Minibinder design against a bacterial B12-binding domain-containing protein

An arginine projected from a helix at the chosen site on this bacterial B12-binding domain-containing protein, next to an exposed strand edge and an acidic patch. A structure prediction model produced every structure and binding outcome described here, and none was measured.

Target sequence: MTTAPVRVLLSKSFIDSHDRAIKTVATALRDASMEVVLIDYETPEDVVVAALDEDVDVVGLSFMSGGQVDVTATVLDALRTRGAGDVPVVVGGTIRPFDVPALEKAGVAAVFRGGEKLSAMAETFDRLGRRRREEVARHGTR

Starting binder sequence: SPYEGFTDEDLEKMEEILKNMPAEKKAIYAPPPGATAEQVIARLKEMAASKKPYRVILLGLEDYIERRRAQ

Folding the sequences together gives this model.
Amino acid sequence: MTTAPVRVLLSKSFIDSHDRAIKTVATALRDASMEVVLIDYETPEDVVVAALDEDVDVVGLSFMSGGQVDVTATVLDALRTRGAGDVPVVVGGTIRPFDVPALEKAGVAAVFRGGEKLSAMAETFDRLGRRRREEVARHGTR
Amino acid sequence: SPYEGFTDEDLEKMEEILKNMPAEKKAIYAPPPGATAEQVIARLKEMAASKKPYRVILLGLEDYIERRRAQ
């Protein structure tokens, strides 16, 4: 049993000015007893580096102006290449239904398109993060 | 407030660590509820030592300090 809080990295593009929405999510995750780091990325690599540096349990990407399929696929591929493919990636924001199959095929653990309660989102982050942490503890490196 | 119960000394230590971080990019950090001042300070020291291109801003700290100083 781990007593340490789930650690989450949240990120959006630095040119995306929708700061309030992602800060609202960050606050909800913290209030659900998670530890949150939020950065704006200039490139998808910024997300990967931060996730490794902070040893996060879950990555959340917010997209309000497109790019969700390409950026997410790049992040997932880079995490796998760096040996962190076990870190679940969640995507949210203004996500067209048309893009959901591509995100799922890329390996996204959950997609939030809008209308979800903050508490349900927080529950998903916590479940994914605790599951990952438990699997790492049970199996270790190998 | 996640900062309730932090002493003025704790807040000063946190501010000193934060001001010595690189100012190139901003990162927002939200410590979990119930974290002690020692735990938060230790985490900030860890972040400062990692040579990230980020200056860390604690979520809600500025508002907390303003309210504390107002009464």

The starting binder paired a short strand with the target's strand, through backbone hydrogen bonds from its Ile28 and Ala30 to target Leu38 and Val36. In each round, a script made replacements in the reference, meaning the best binder so far.

Round 1 tested Pro2→Lys/Ala30→Arg. Both original residues lay against the helix arginine, target Arg30. The variant underperformed badly in silico and could not be placed reliably on the target. Two new positive charges near an arginine may have been repelled, though their effects were not separated.

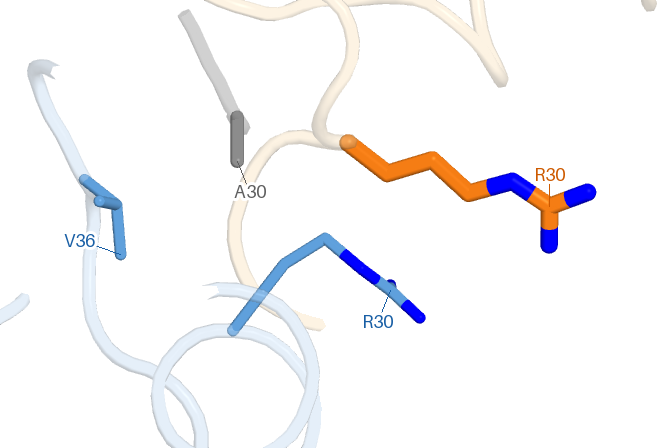
Ala30→Arg beside target Arg30 and Val36, with the old side chain in gray, the new one in orange and target residues in blue. Only one of the repeated predictions is pictured each time, with dashes for its possible hydrogen bonds; the text goes by what most predictions agree on, which may be fewer bonds.

Round 2 made Tyr29→Gln in the binder's strand, where the tyrosine rested on target Glu35 and Val37 and hydrogen-bonded to Glu35. This was predicted to impair binding severely, and no dependable complex emerged. Glutamine can form hydrogen bonds, but probably could not replace the ring's broad cover of the target strand.

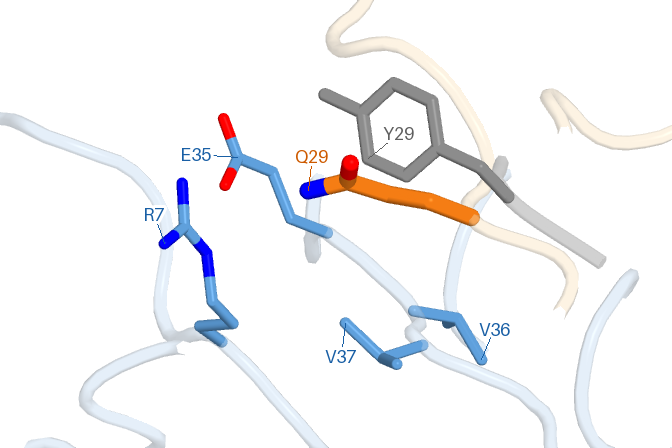
Tyr29→Gln with target Arg7, Glu35, Val36 and Val37.

Round 3 introduced Lys52→Arg at a loop lysine that formed a salt bridge with target Glu54. The variant outperformed the reference by a wide margin in silico and took its place. The arginine paired with target Asp53 and leaned on Val49, suggesting that its longer reach and flat charged group suited the acidic patch.

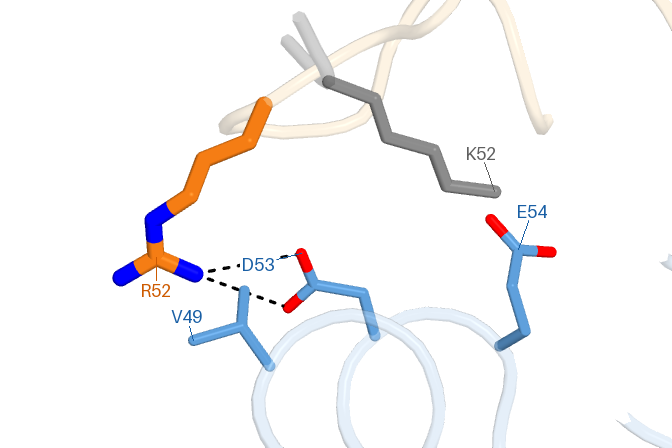
Lys52→Arg with target Val49, Asp53 and Glu54.

Round 4 combined Ala27→Val/Ala30→Leu in the strand. Ala27 only grazed target Val37, Leu38 and Ile39, while Ala30 sat against target Arg30. Predicted binding was greatly impaired. The valine met target Ile39 and the leucine reached target Ala26, but binder Ile28 left target Lys23 and binder Tyr54 left Ile39. The added bulk may have shifted the strand.

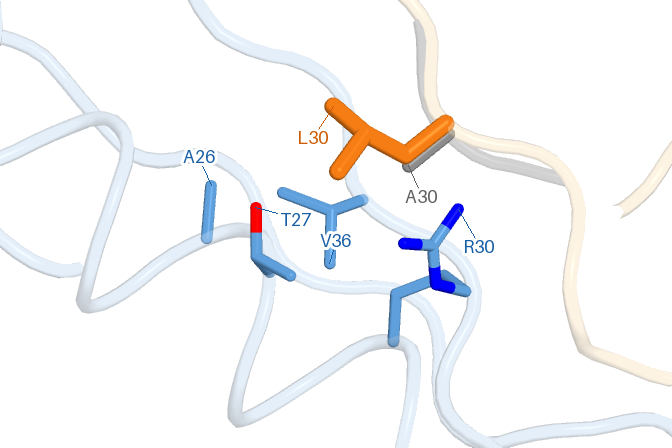
Ala30→Leu with target Ala26, Thr27, Arg30 and Val36.

In round 5, Lys25→Tyr/Ile28→Trp/Leu59→Met replaced residues that touched target Asp46, Lys23 and Ala26, respectively. The design underperformed heavily in silico. The tryptophan added contact with target Leu38 and the methionine stayed on Ala26, but the tyrosine found no lasting partner. Losing the lysine's salt bridge was one plausible cost.

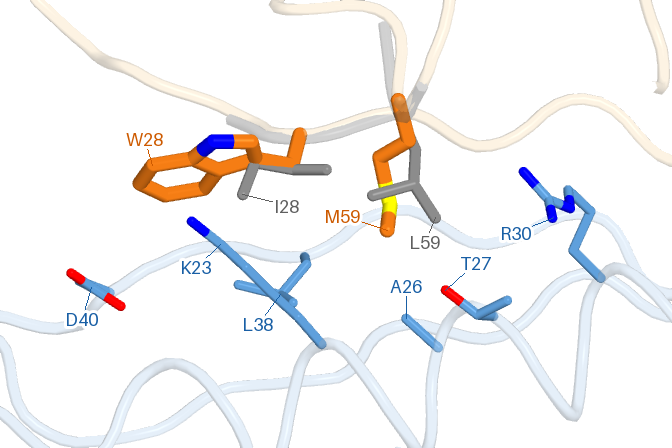
Ile28→Trp/Leu59→Met with target Lys23, Ala26, Thr27, Arg30, Leu38 and Asp40.

Round 6 tried Lys25→Ser/Arg52→Lys, at residues salt-bridged to target Asp46 and Asp53, respectively. The pair was predicted to impair binding sharply. The serine made no persistent contact, and the lysine touched Asp53 without a salt bridge. Undoing round 3 probably explained at least part of the decline.

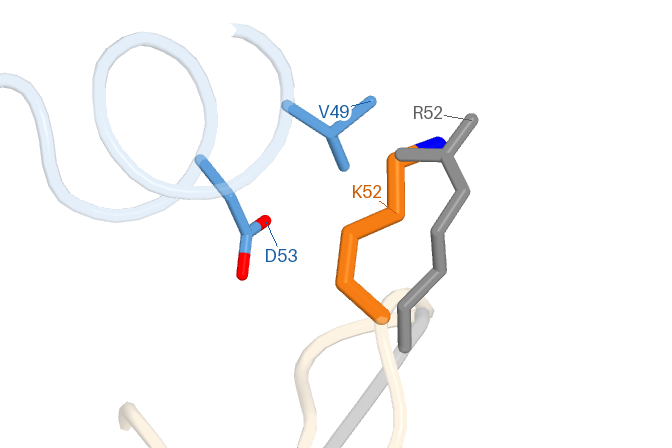
Arg52→Lys with target Val49 and Asp53.

Round 7 brought Ala27→Ile/Pro31→Glu to residues that only brushed the target's strand and its Arg30, respectively. The variant fell far short of the reference in silico. The isoleucine settled on target Val37 and Ile39, while binder Tyr54 lost Ile39, perhaps through crowding. The glutamate formed no salt bridge with the nearby arginine.

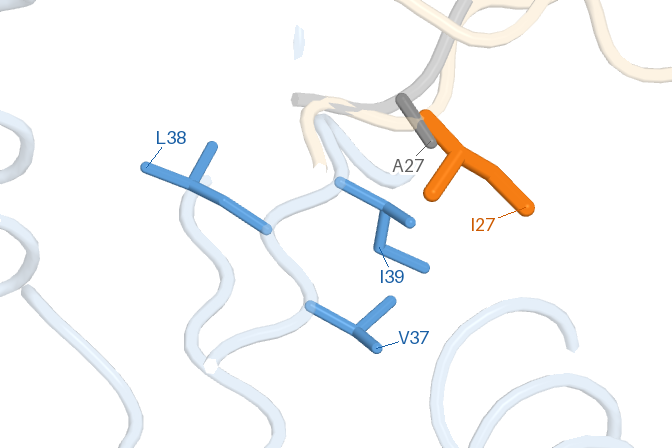
Ala27→Ile with target Val37, Leu38 and Ile39.

Round 8 applied Pro32→Ile/Pro33→Ala/Arg43→His. Pro32 touched target Pro5 and Glu35, and Pro33 touched target Arg30 and Ser33. The helix residue Arg43 bridged target Glu35 and Glu54, despite lying near target Arg7. The variant underperformed drastically in silico, and its placement was uncertain. A shorter, mostly neutral histidine would probably lose those salt bridges, and removing the prolines may have loosened the loop.

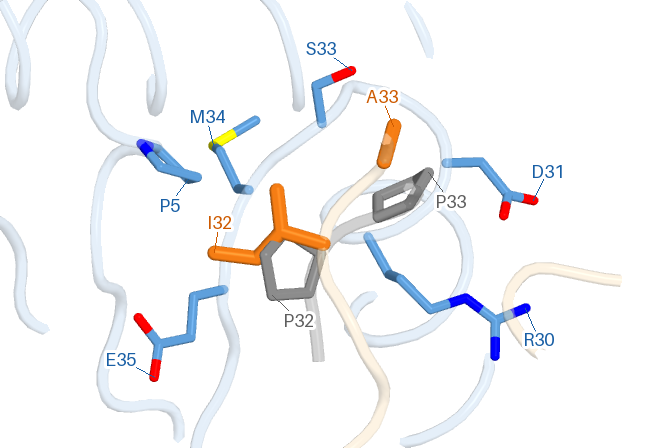
Pro32→Ile/Pro33→Ala, laid onto the earlier design's pose, with target Pro5, Arg30, Asp31, Ser33, Met34 and Glu35.

Round 9 paired Met47→Trp/Arg52→Val. The methionine lay against target Glu54 and the arginine engaged target Val49 and Asp53. A large impairment of binding was predicted. The tryptophan reached target Val37 and hydrogen-bonded to Glu54, but the valine hardly met Asp53. The lost charge pair may have outweighed the new contacts.

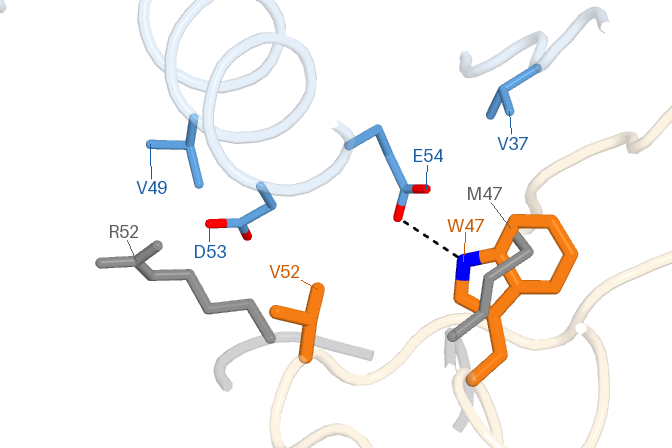
Met47→Trp/Arg52→Val with target Val37, Val49, Asp53 and Glu54.

Round 10 tested Ala30→Met/Pro32→Phe, where the alanine adjoined target Arg30 and Val36 and the proline adjoined target Pro5 and Glu35. It underperformed markedly in silico. The methionine extended to target Ala26 and Thr27, and the phenylalanine traded Glu35 for target Ser33. Binder Ile28 lost Lys23, and binder Tyr29 lost Val37 and its hydrogen bond, again suggesting a displaced strand.

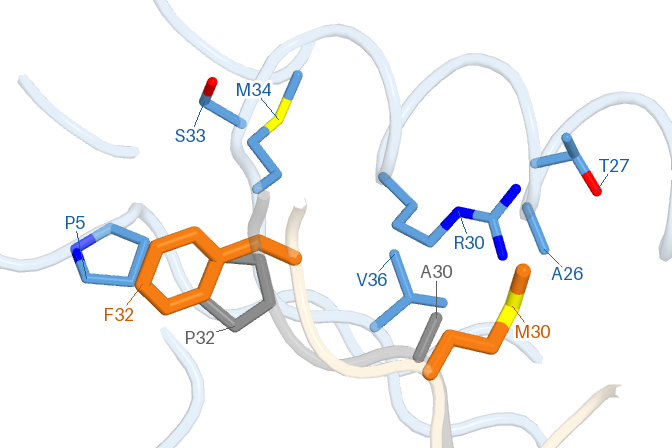
Ala30→Met/Pro32→Phe with target Pro5, Ala26, Thr27, Arg30, Ser33, Met34 and Val36.

Round 11 made Ser50→Tyr/Gly60→Asp in the binder's loops. The serine skimmed target Asp53 and the glycine had no regular partner. This was predicted to improve binding, and the variant became the reference. The tyrosine lay along target Asp53 and Glu54, hydrogen-bonding to both, while the aspartate formed a salt bridge with target Arg30. Either could have supplied the gain, which came although binder Arg52 left Val49.

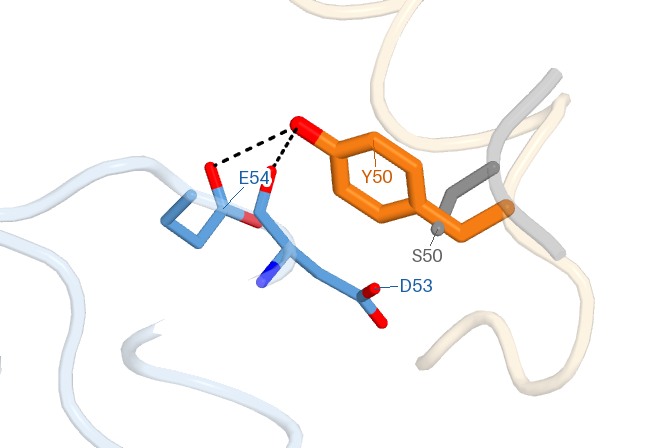
Ser50→Tyr with target Asp53 and Glu54.

Round 12 introduced Leu18→Ala/Pro33→Leu/Lys51→Pro. Of the old residues, only Pro33 consistently touched the target, at its Arg30 and Ser33. The variant outperformed the reference in silico, and all three replacements were carried forward. Leu33 met target Asp31 and made backbone hydrogen bonds to Arg30 and Ser33, while binder Pro32 gained target Ser33 and Met34. Unlike proline, leucine has a backbone NH to donate, which may have helped, though it was not tested alone. Binder Lys25 lost its Asp46 salt bridge, and Tyr29 and Tyr50 lost hydrogen bonding.

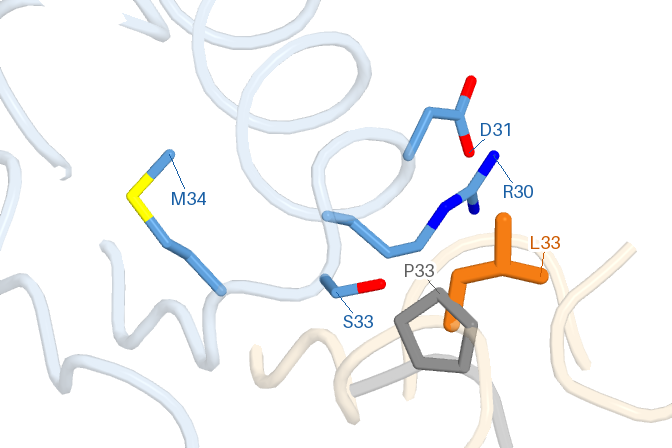
Pro33→Leu with target Arg30, Asp31, Ser33 and Met34.

Round 13 tried Ala30→Pro/Glu46→Met/Leu59→Lys. Ala30 paired with the backbone of target Val36, Glu46 bridged to target Arg7, and Leu59 lightly touched target Thr27 and Arg30. Binding was predicted to be severely impaired, with no credible docked arrangement. Proline could have broken the strand pairing, while the other replacements removed a charge partner and put a positive charge near Arg30.

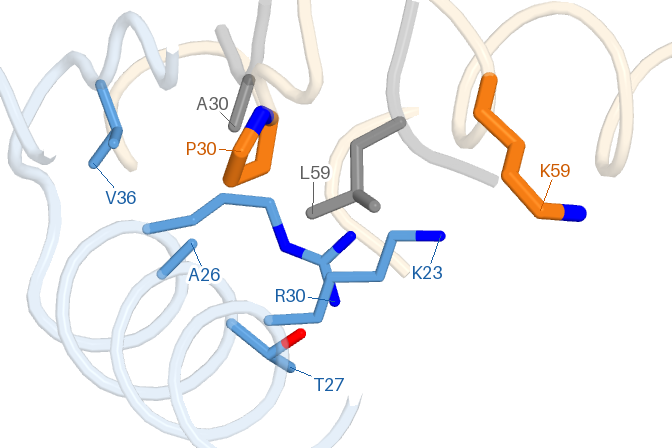
Ala30→Pro/Leu59→Lys, laid onto the earlier design's pose, with target Lys23, Ala26, Thr27, Arg30 and Val36.

Round 14 combined Ala27→Val/Asp60→Ala, replacing an alanine at the fringe of the target's strand and the aspartate paired with target Arg30. The design underperformed substantially in silico. The valine met target Ile39, but the salt bridge vanished and binder Pro32 and Leu33 lost contact with target Ser33. Either the added bulk or the missing charge could have been responsible.

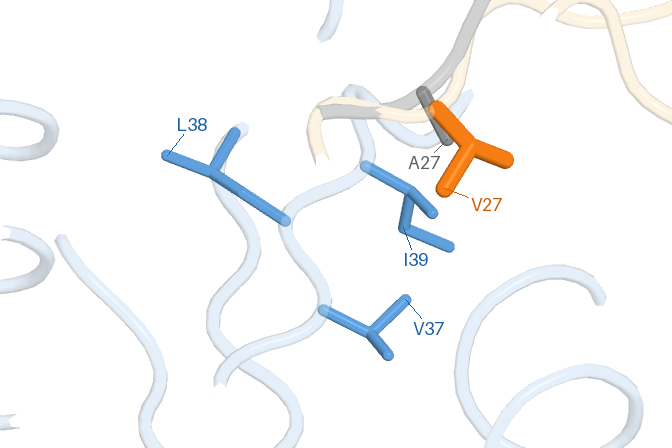
Ala27→Val with target Val37, Leu38 and Ile39.

In round 15, Leu33→Gln/Arg52→Lys/Asp60→Pro altered residues that engaged target Arg30, Asp31 and Ser33; Asp53 and Glu54; and Arg30, respectively. Predicted binding fell steeply. The glutamine preserved the backbone hydrogen bonds, but the lysine retained only Glu54 and the proline had no stable contact. The changes at positions 52 and 60 were therefore the likelier causes.

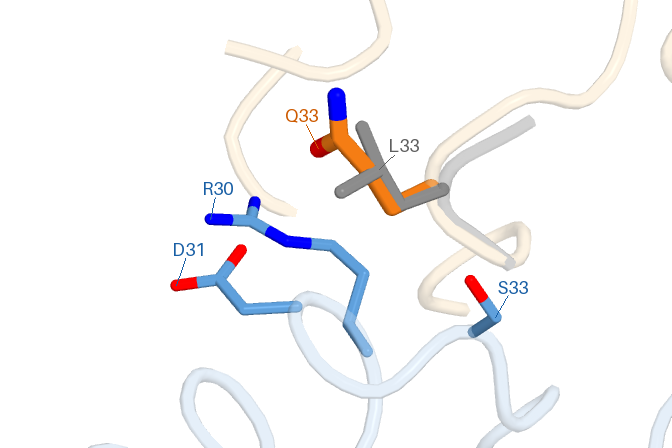
Leu33→Gln with target Arg30, Asp31 and Ser33.

Round 16 made Tyr54→Lys, where the binder's tyrosine lay on target Ile39 and Ala50 and hydrogen-bonded to target Glu54. It greatly underperformed in silico. The lysine kept only Ile39, and binder Arg52 lost Asp53 and Glu54, although binder Tyr50 gained contacts there. The ring apparently both covered a nonpolar surface and helped position the arginine.

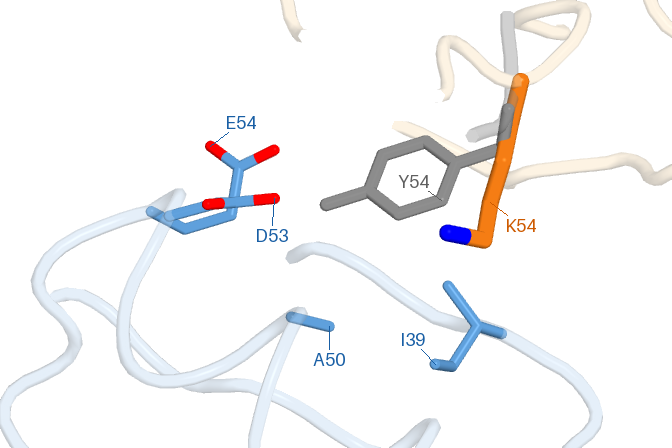
Tyr54→Lys with target Ile39, Ala50, Asp53 and Glu54.

Round 17 tested Pro2→Tyr/Lys25→Arg. The proline rested on target Arg30 and the lysine paired with target Glu42. This was predicted to impair binding considerably. The tyrosine stayed on Arg30, but the new arginine held no partner despite its charge, and binder Leu33 lost its backbone bond to Arg30. The contacts did not reveal which replacement mattered more.

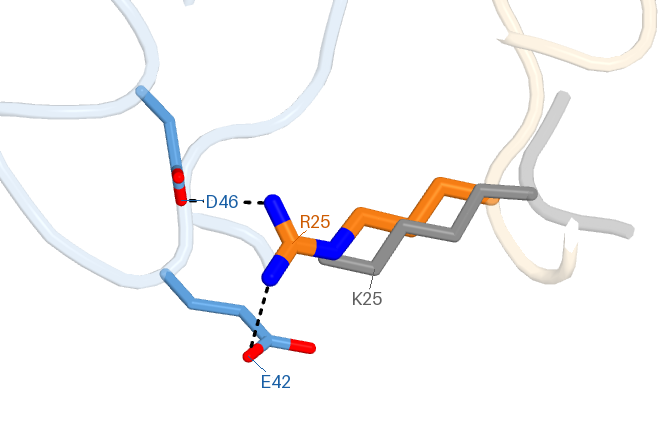
Lys25→Arg with target Glu42 and Asp46.

The best design overall came from round 12 and carried Leu18→Ala/Pro33→Leu/Ser50→Tyr/Lys51→Pro/Lys52→Arg/Gly60→Asp. It far outperformed the starting binder in silico, with a confidently modelled interface.

Final binder sequence: SPYEGFTDEDLEKMEEIAKNMPAEKKAIYAPPLGATAEQVIARLKEMAAYPRPYRVILLDLEDYIERRRAQ

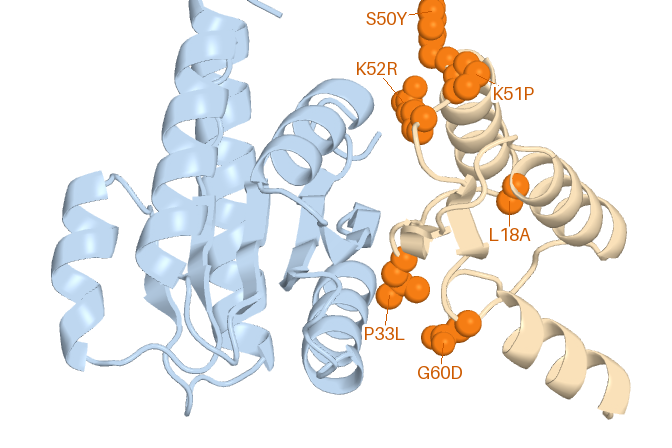
The whole final complex, with the target in pale blue, the binder in pale orange and side chains that differ from the start as orange spheres.

The predictions favored a binder strand paired with target Val36 and Leu38, with isoleucine at 28, tyrosine at 29 and small residues at 27 and 30. At the acidic patch they favored arginine over lysine at binder position 52, and tyrosine at 54 over target Ile39 and Ala50. Single replacements supported the choices at 29, 52 and 54, whereas the other preferences were inferred from combinations.

Around that core, the favored design placed Asp60 against target Arg30, Tyr50 near the acidic patch, and Pro32 and a backbone hydrogen-bond donor at 33 beside the end of the target's helix. It also kept binder Lys25, Arg43 and Glu46 opposite complementary charges. The predictions argued for avoiding extra bulk or proline in the strand, new positive charge near target Arg30, and the loss of established salt bridges, even in exchange for more nonpolar contact.